Scientist: The target is a lipocalin-like domain-containing protein from a Chitinophagaceae bacterium: MKQKIVFVLITITISTFCYSQCDKKIVLAATGVEVLDDNNDVKIKDTERVTTINYDSKVIEVITENNTRHGTIDSIYCNWKIPFKEGKTFIRGKLSFENGDQWVIKLTINGKDGKLTLLADMEHPDANKMLFVLNKFEESK

The starting nanobody is: EVQLVESGGGLVQTGDSLRLSCAASGSFFDKNIMAWFRQAPGKQRELVARVTSSGSTNYADFAKVRFTISRDTAKQTVYLQMSSLRPEDTAVYYCAVLRGLFIYWGQGTQVTVSS

Folding the sequences together gives this model.
Amino acid sequence: MKQKIVFVLITITISTFCYSQCDKKIVLAATGVEVLDDNNDVKIKDTERVTTINYDSKVIEVITENNTRHGTIDSIYCNWKIPFKEGKTFIRGKLSFENGDQWVIKLTINGKDGKLTLLADMEHPDANKMLFVLNKFEESK
Amino acid sequence: EVQLVESGGGLVQTGDSLRLSCAASGSFFDKNIMAWFRQAPGKQRELVARVTSSGSTNYADFAKVRFTISRDTAKQTVYLQMSSLRPEDTAVYYCAVLRGLFIYWGQGTQVTVSS
Repeated sequence: MKQKIVFVLITITISTFCYSQCDKKIVLAATGVEVLDDNNDVKIKDTERVTTINYDSKVIEVITENNTRHGTIDSIYCNWKIPFKEGKTFIRGKLSFENGDQWVIKLTINGKDGKLTLLADMEHPDANKMLFVLNKFEESK
Repeated sequence: EVQLVESGGGLVQTGDSLRLSCAASGSFFDKNIMAWFRQAPGKQRELVARVTSSGSTNYADFAKVRFTISRDTAKQTVYLQMSSLRPEDTAVYYCAVLRGLFIYWGQGTQVTVSS
């Protein structure tokens, strides 16, 4: 009596979820800014502008020397191979102004080859596209 | 809105001094950072100096010794005192208001420094 035993090898692939920065409270900072034209060429360079941005999944705060603006985050996307070093975060939100107006802001944080940058692009007629080289990008306490 | 009117540019000799003025109008002078930028032919516009509403100043490296920025809140005017001028200081000088993610520009004033 020959019994054929068929062993079915079930390989369970457990996908390890990568650490996500989108659920964290974040601080980023830069000293200096480059203002870009429509072709992304540098039009203006200011090496002395100090900028700090605090955000989480819901709110954002933009701090310069004499101006603090608050806003809300509409969407946030994070894809980081190495947290805070290599990857990309995209934020779409709205910043509030003194008269109660809100304007859309798009932030792109990019980490590559040991360099961290923030591109800020606000849909305001007087705003310029701004590129920052970050000297701080970390989870805040 | 903010209007900025520069004056005081001109042709000068190496070693001369020159004072630039920028009259600002509008509701935001007292609360904003006032700045001077310059642009030489074929170069990017670069910061020269800035002054906060509280009077704190910051300078580009090339300007730290020879240039002084100041503001007169009563006249709503910002100044750039330039001393020991050199041919490399030849540029269009722009007054600016810095507020958050905005830069508001004047029309500029030409400074030419001859040998």

Every structure and every effect on binding here is a computed prediction rather than a measurement.

Numbering sequentially along each chain, take N58→R in the binder's CDR2: keep or toss, binding-wise?

Colleague: Keep; predicted binding improves greatly, and this mutant becomes the reference. Asparagine only grazes target E48. Arginine lies against it, hydrogen-bonds to its backbone and forms salt bridges with target E48 and E65. A long, positive side chain seems to suit this acidic patch, although binder K31 loses a backbone hydrogen bond to target N66.

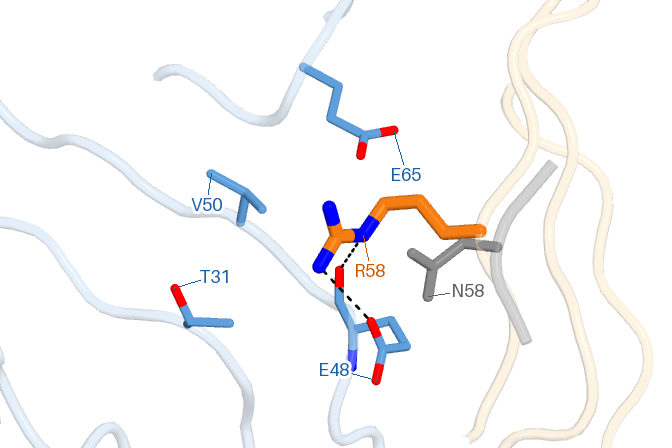
N58→R, with the old side chain gray, the new one orange, and target T31, E48, V50 and E65 blue. Each close-up shows one of several predicted models, with close polar atoms joined by dashes; a bond that most other predictions lack is treated as absent in the text.

Scientist: Does L101→G in CDR3 make the association less stable?

Colleague: Yes, much less stable in the prediction. Leucine rests on target M122 and M130, and glycine leaves no reliable pose, probably because that hydrophobic packing is gone.

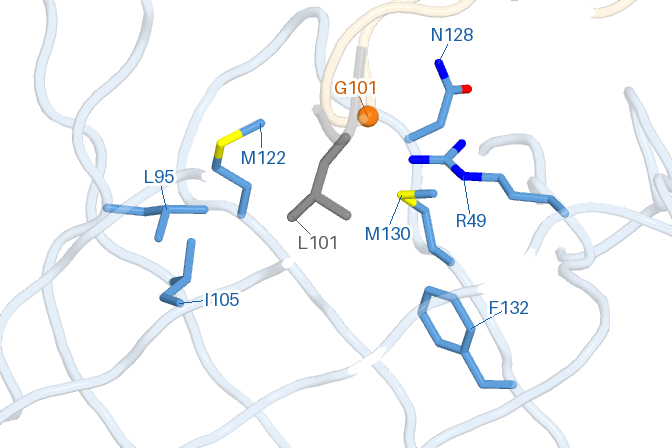
L101→G with target M122, N128, M130 and F132.

Scientist: Is the CDR2 mutant R50→K going to bind worse?

Colleague: No, it is predicted to bind far better and becomes the reference. Lysine retains the salt bridge to target D46 and the hydrogen bond to target E48's backbone, but drops the bridge to target E65. Binder L101 gains target A120, while binder R58 loses its hydrogen bond to E48's backbone. The smaller charged group may fit more easily, though the contacts don't explain so large a gain.

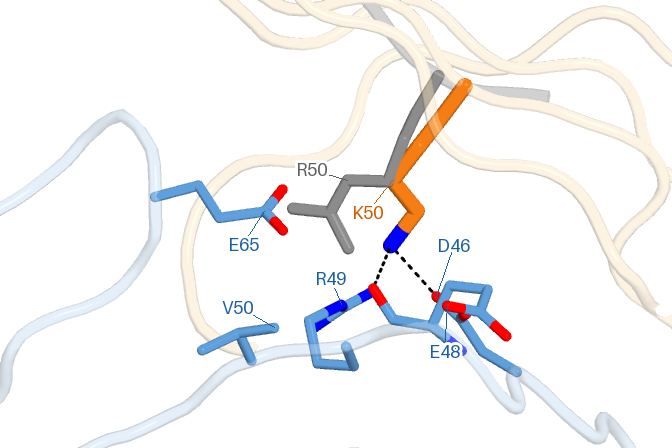
R50→K with target D46, E48, R49 and E65.

Scientist: R99→N in CDR3: keep or toss?

Colleague: Either. Predicted binding is about the same, so R99 stays. Arginine pairs with target E98 but sits near the positive target R69, whereas asparagine hydrogen-bonds to R69. The loss and gain may cancel.

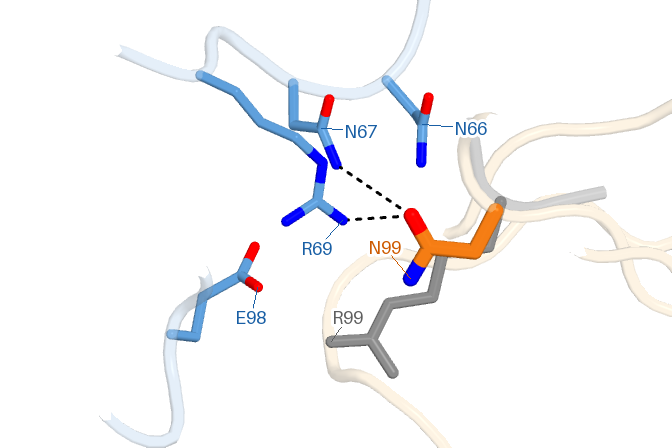
R99→N with target N66, N67, R69 and E98.

Scientist: Does I103→V in CDR3 destabilize the complex?

Colleague: Yes, computed stability falls sharply. Isoleucine contacts target M130, while the shorter valine only brushes target R49. Binder L101 also loses its backbone hydrogen bond with target N128, suggesting that the loop sits less well.

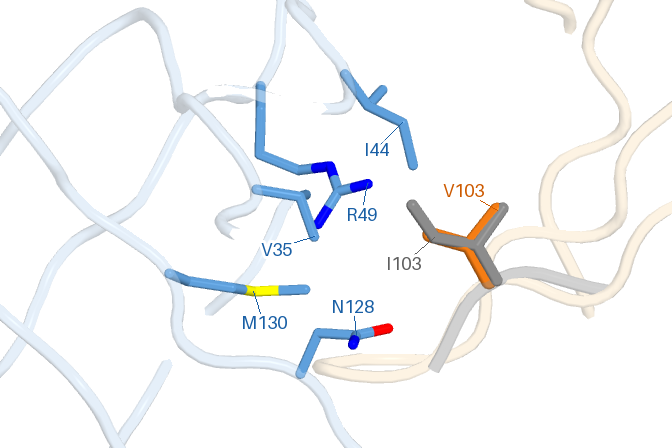
I103→V with target R49, N128 and M130.

Scientist: Will the R58→K mutant bind worse?

Colleague: Yes, it is expected to. Lysine still lies against target E48 but lacks arginine's salt bridges to target E48 and E65, though binder K50 picks up the latter. Positive charge alone seems insufficient; arginine's reach and broad guanidinium group probably matter.

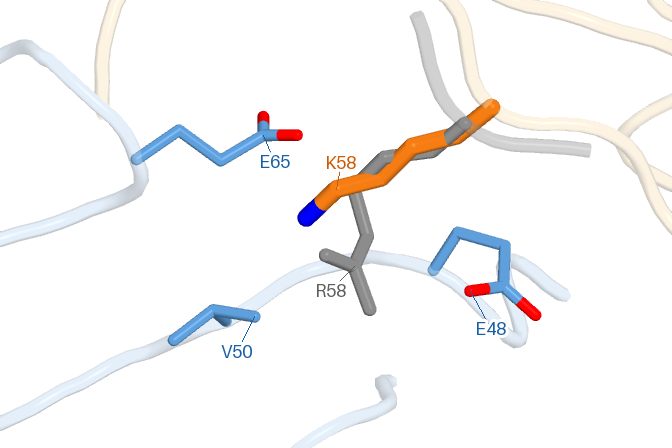
R58→K with target E48, V50 and E65.

Scientist: Keep or toss G100→R in CDR3?

Colleague: Either; modelled binding hardly changes, so glycine stays. Its backbone hydrogen bond to target R49 gives way to packing on target F97 and salt bridges with target E98 and D101. Losing that bond and placing a positive charge beside target R69 may offset the gains.

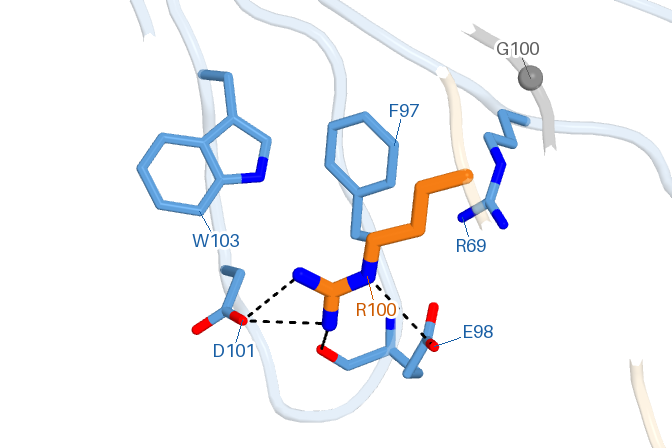
G100→R with target R69, F97, E98 and D101.

Scientist: Does L98→F in CDR3 weaken the association?

Colleague: Yes, it is predicted to be less stable. Leucine skims target D46 and R49, and phenylalanine only D46. Contacts elsewhere shift both ways, leaving the cause unclear, but the ring finds little to pack against.

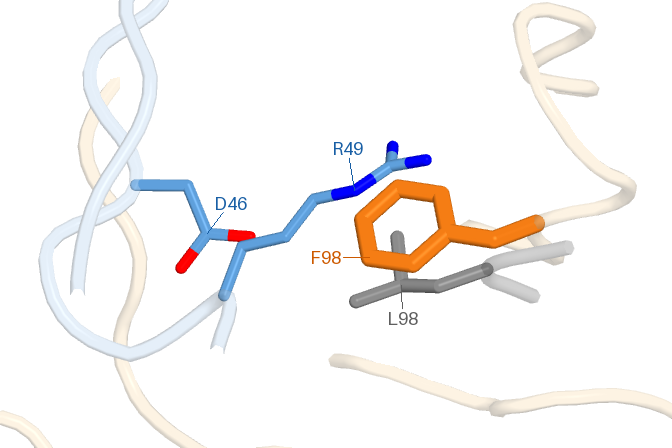
L98→F with target D46 and R49.

Scientist: Is the I103→L mutant going to bind worse?

Colleague: Yes, far worse by prediction. Isoleucine sits against target M130, but with leucine the binder cannot be placed confidently. As they are the same size, shape is the likely issue.

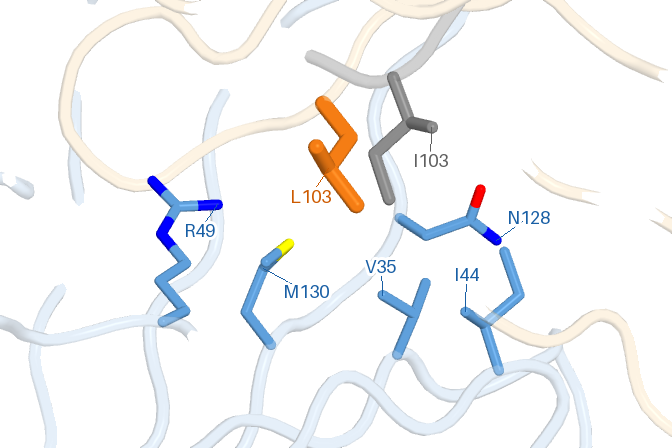
I103→L with target V35, I44, N128 and M130.

Scientist: And R99→G, keep or toss?

Colleague: Toss; predicted binding worsens greatly. The salt bridge to target E98 disappears and the binder shifts. Its CDR1 gains contacts, while framework F37, Q44 and R45 lose theirs with target D46, V42 and K43, respectively. Since asparagine manages without that bridge, glycine's flexibility or missing side chain is the likelier cause.

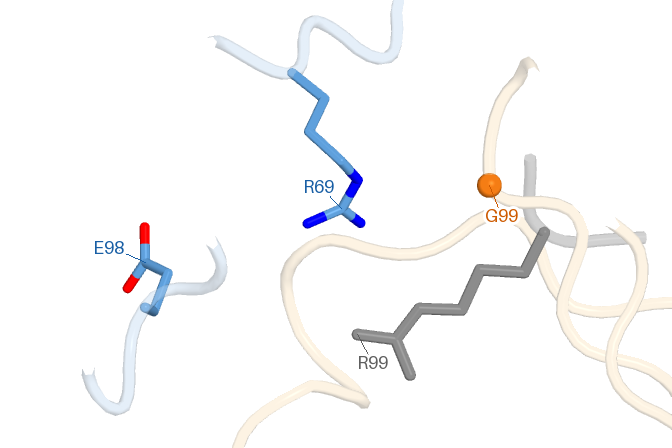
R99→G with target R69 and E98.

Scientist: Does I103→W make the association less stable?

Colleague: No, computed stability is about the same, and isoleucine stays. Tryptophan leaves target M130 and lightly touches target D46 and R49, while binder L101 moves from target A120 and M122 to R69 and F97. That repacking may compensate.

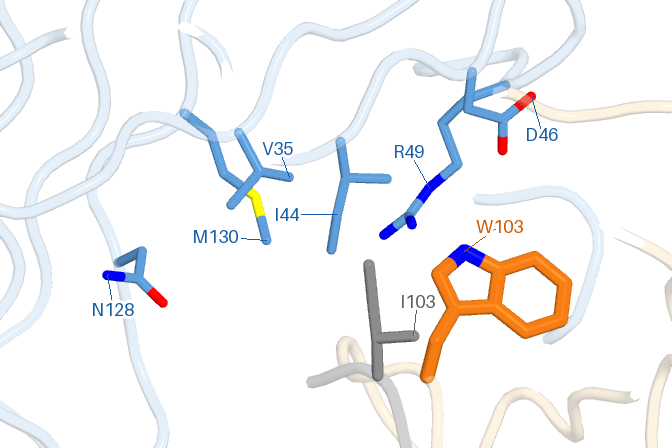
I103→W with target D46, R49 and M130.

Scientist: Will the L98→P mutant bind worse?

Colleague: No, about equally in the prediction, so leucine stays. Proline retains the faint contact with target R49 and loses that with target D46, suggesting that leucine contributes little here.

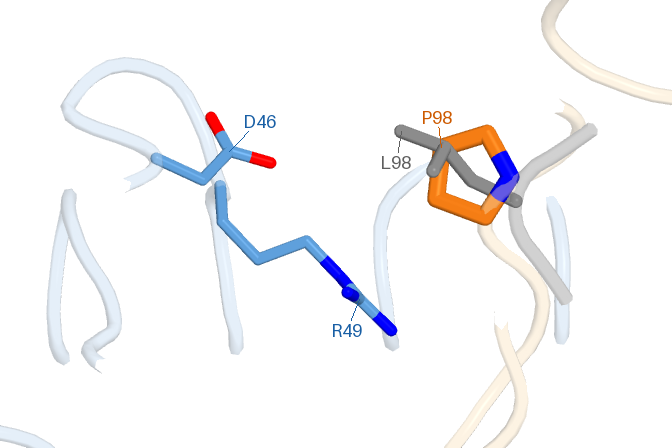
L98→P with target D46 and R49.

Scientist: G100→F: keep or toss?

Colleague: Keep; predicted binding improves, making this the reference. The backbone hydrogen bond to target R49 survives, and the ring settles among target V62, T64, N67, R69, L95, F97 and M122. It appears to fill a partly hydrophobic pocket that glycine leaves empty, without the charge repulsion that arginine brings.

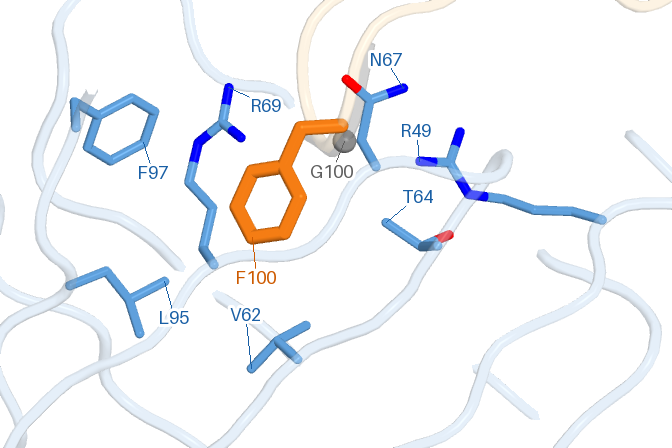
G100→F with target R49, V62, T64, R69, L95 and F97.

Scientist: Does F102→Y in CDR3 destabilize the complex?

Colleague: Yes, severely, according to the prediction. Phenylalanine nestles against target F97, M122, H124, D126 and A127, whereas tyrosine yields no trustworthy pose. Its hydroxyl may lack room or a hydrogen-bond partner.

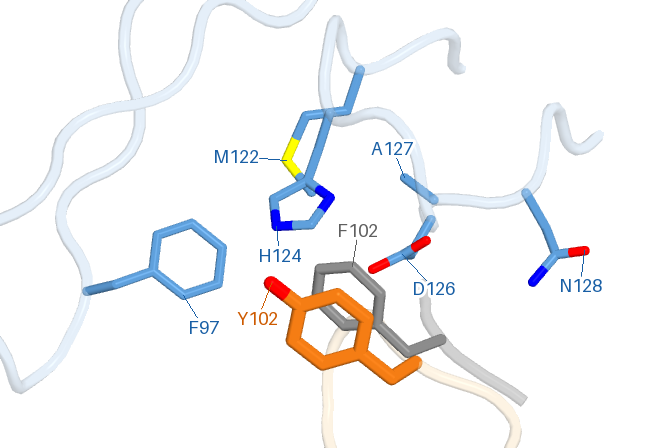
F102→Y, laid onto the reference pose, with target F97, M122, H124, D126 and A127.

Scientist: With F100 now in the binder, is I103→L going to bind worse?

Colleague: Yes, predicted binding is worse. Isoleucine now contacts target N128, while leucine turns to target V35 and M130. Binder F100 gains target I105 but loses target N67 and R69, so the altered branching may disturb how that ring sits.

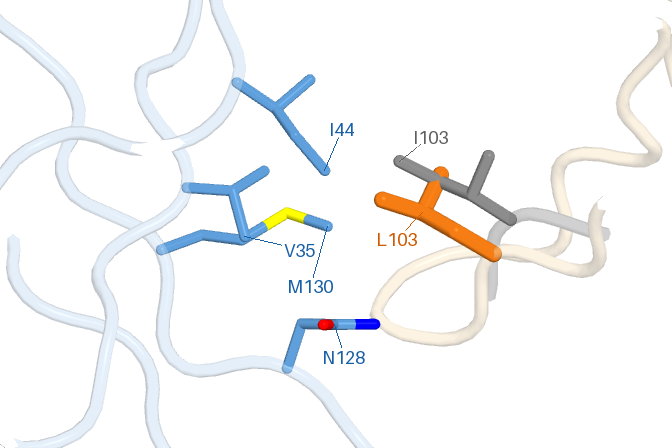
I103→L with target V35, I44, N128 and M130.

Scientist: Keep or toss R58→Q?

Colleague: Toss; modelled binding is far worse, with no dependable pose. Neutral glutamine cannot replace arginine's salt bridge to target E48. Asparagine and lysine also lack that bridge, which supports its importance.

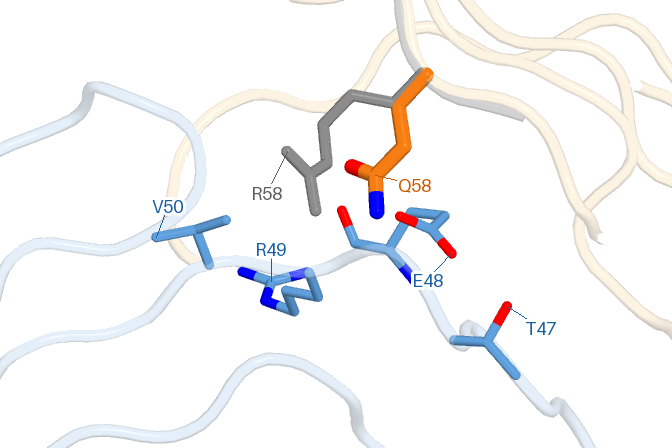
R58→Q, laid onto the reference pose, with target T47, E48, R49 and V50.

Scientist: Does F100→V make the association less stable?

Colleague: Yes, predicted stability drops. Valine preserves the backbone hydrogen bond to target R49 but packs only against target R69. It is hydrophobic, yet apparently too short to reach target V62, L95, F97 and M122.

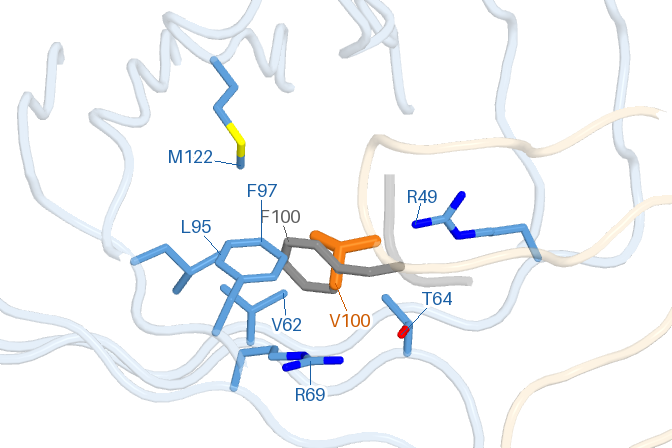
F100→V with target R49, V62, R69, L95, F97 and M122.

Scientist: Which design comes out best overall?

Colleague: The one carrying N58→R, R50→K and G100→F. It is predicted to bind far better than the start, with a confidently modelled interface: EVQLVESGGGLVQTGDSLRLSCAASGSFFDKNIMAWFRQAPGKQRELVAKVTSSGSTRYADFAKVRFTISRDTAKQTVYLQMSSLRPEDTAVYYCAVLRFLFIYWGQGTQVTVSS

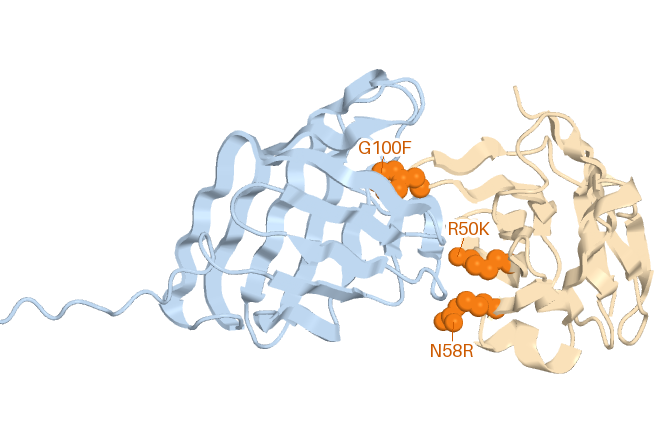
The final complex, with the target pale blue, the binder pale orange, and binder K50, R58 and F100 as orange spheres.

Scientist: So what does this target want from a binder?

Colleague: The predictions favor specific positive side chains in CDR2: lysine at 50, facing target D46 and E65, and arginine at 58, facing target E48. The two are not interchangeable.

In CDR3, they favor hydrophobic F100, L101 and F102 gathered around target M122, with backbone hydrogen bonds to target R49 and N128. Binder position 103 suits isoleucine. With glycine still at 100, the binder also tolerates tryptophan at 103, asparagine at 99 and proline at 98.

The framework contributes contacts too, though no mutant tests them: binder R45 and L47 pair with the target's backbone along K43 and K45, and binder F37 and W105 cover target I44.

The predictions argue against glycine at binder positions 99 and 101, phenylalanine at 98, shrinking F100, a hydroxyl on F102, and valine or leucine at 103. Even conservative swaps can be costly, so they favor matching each side chain's shape as well as its charge or hydrophobicity.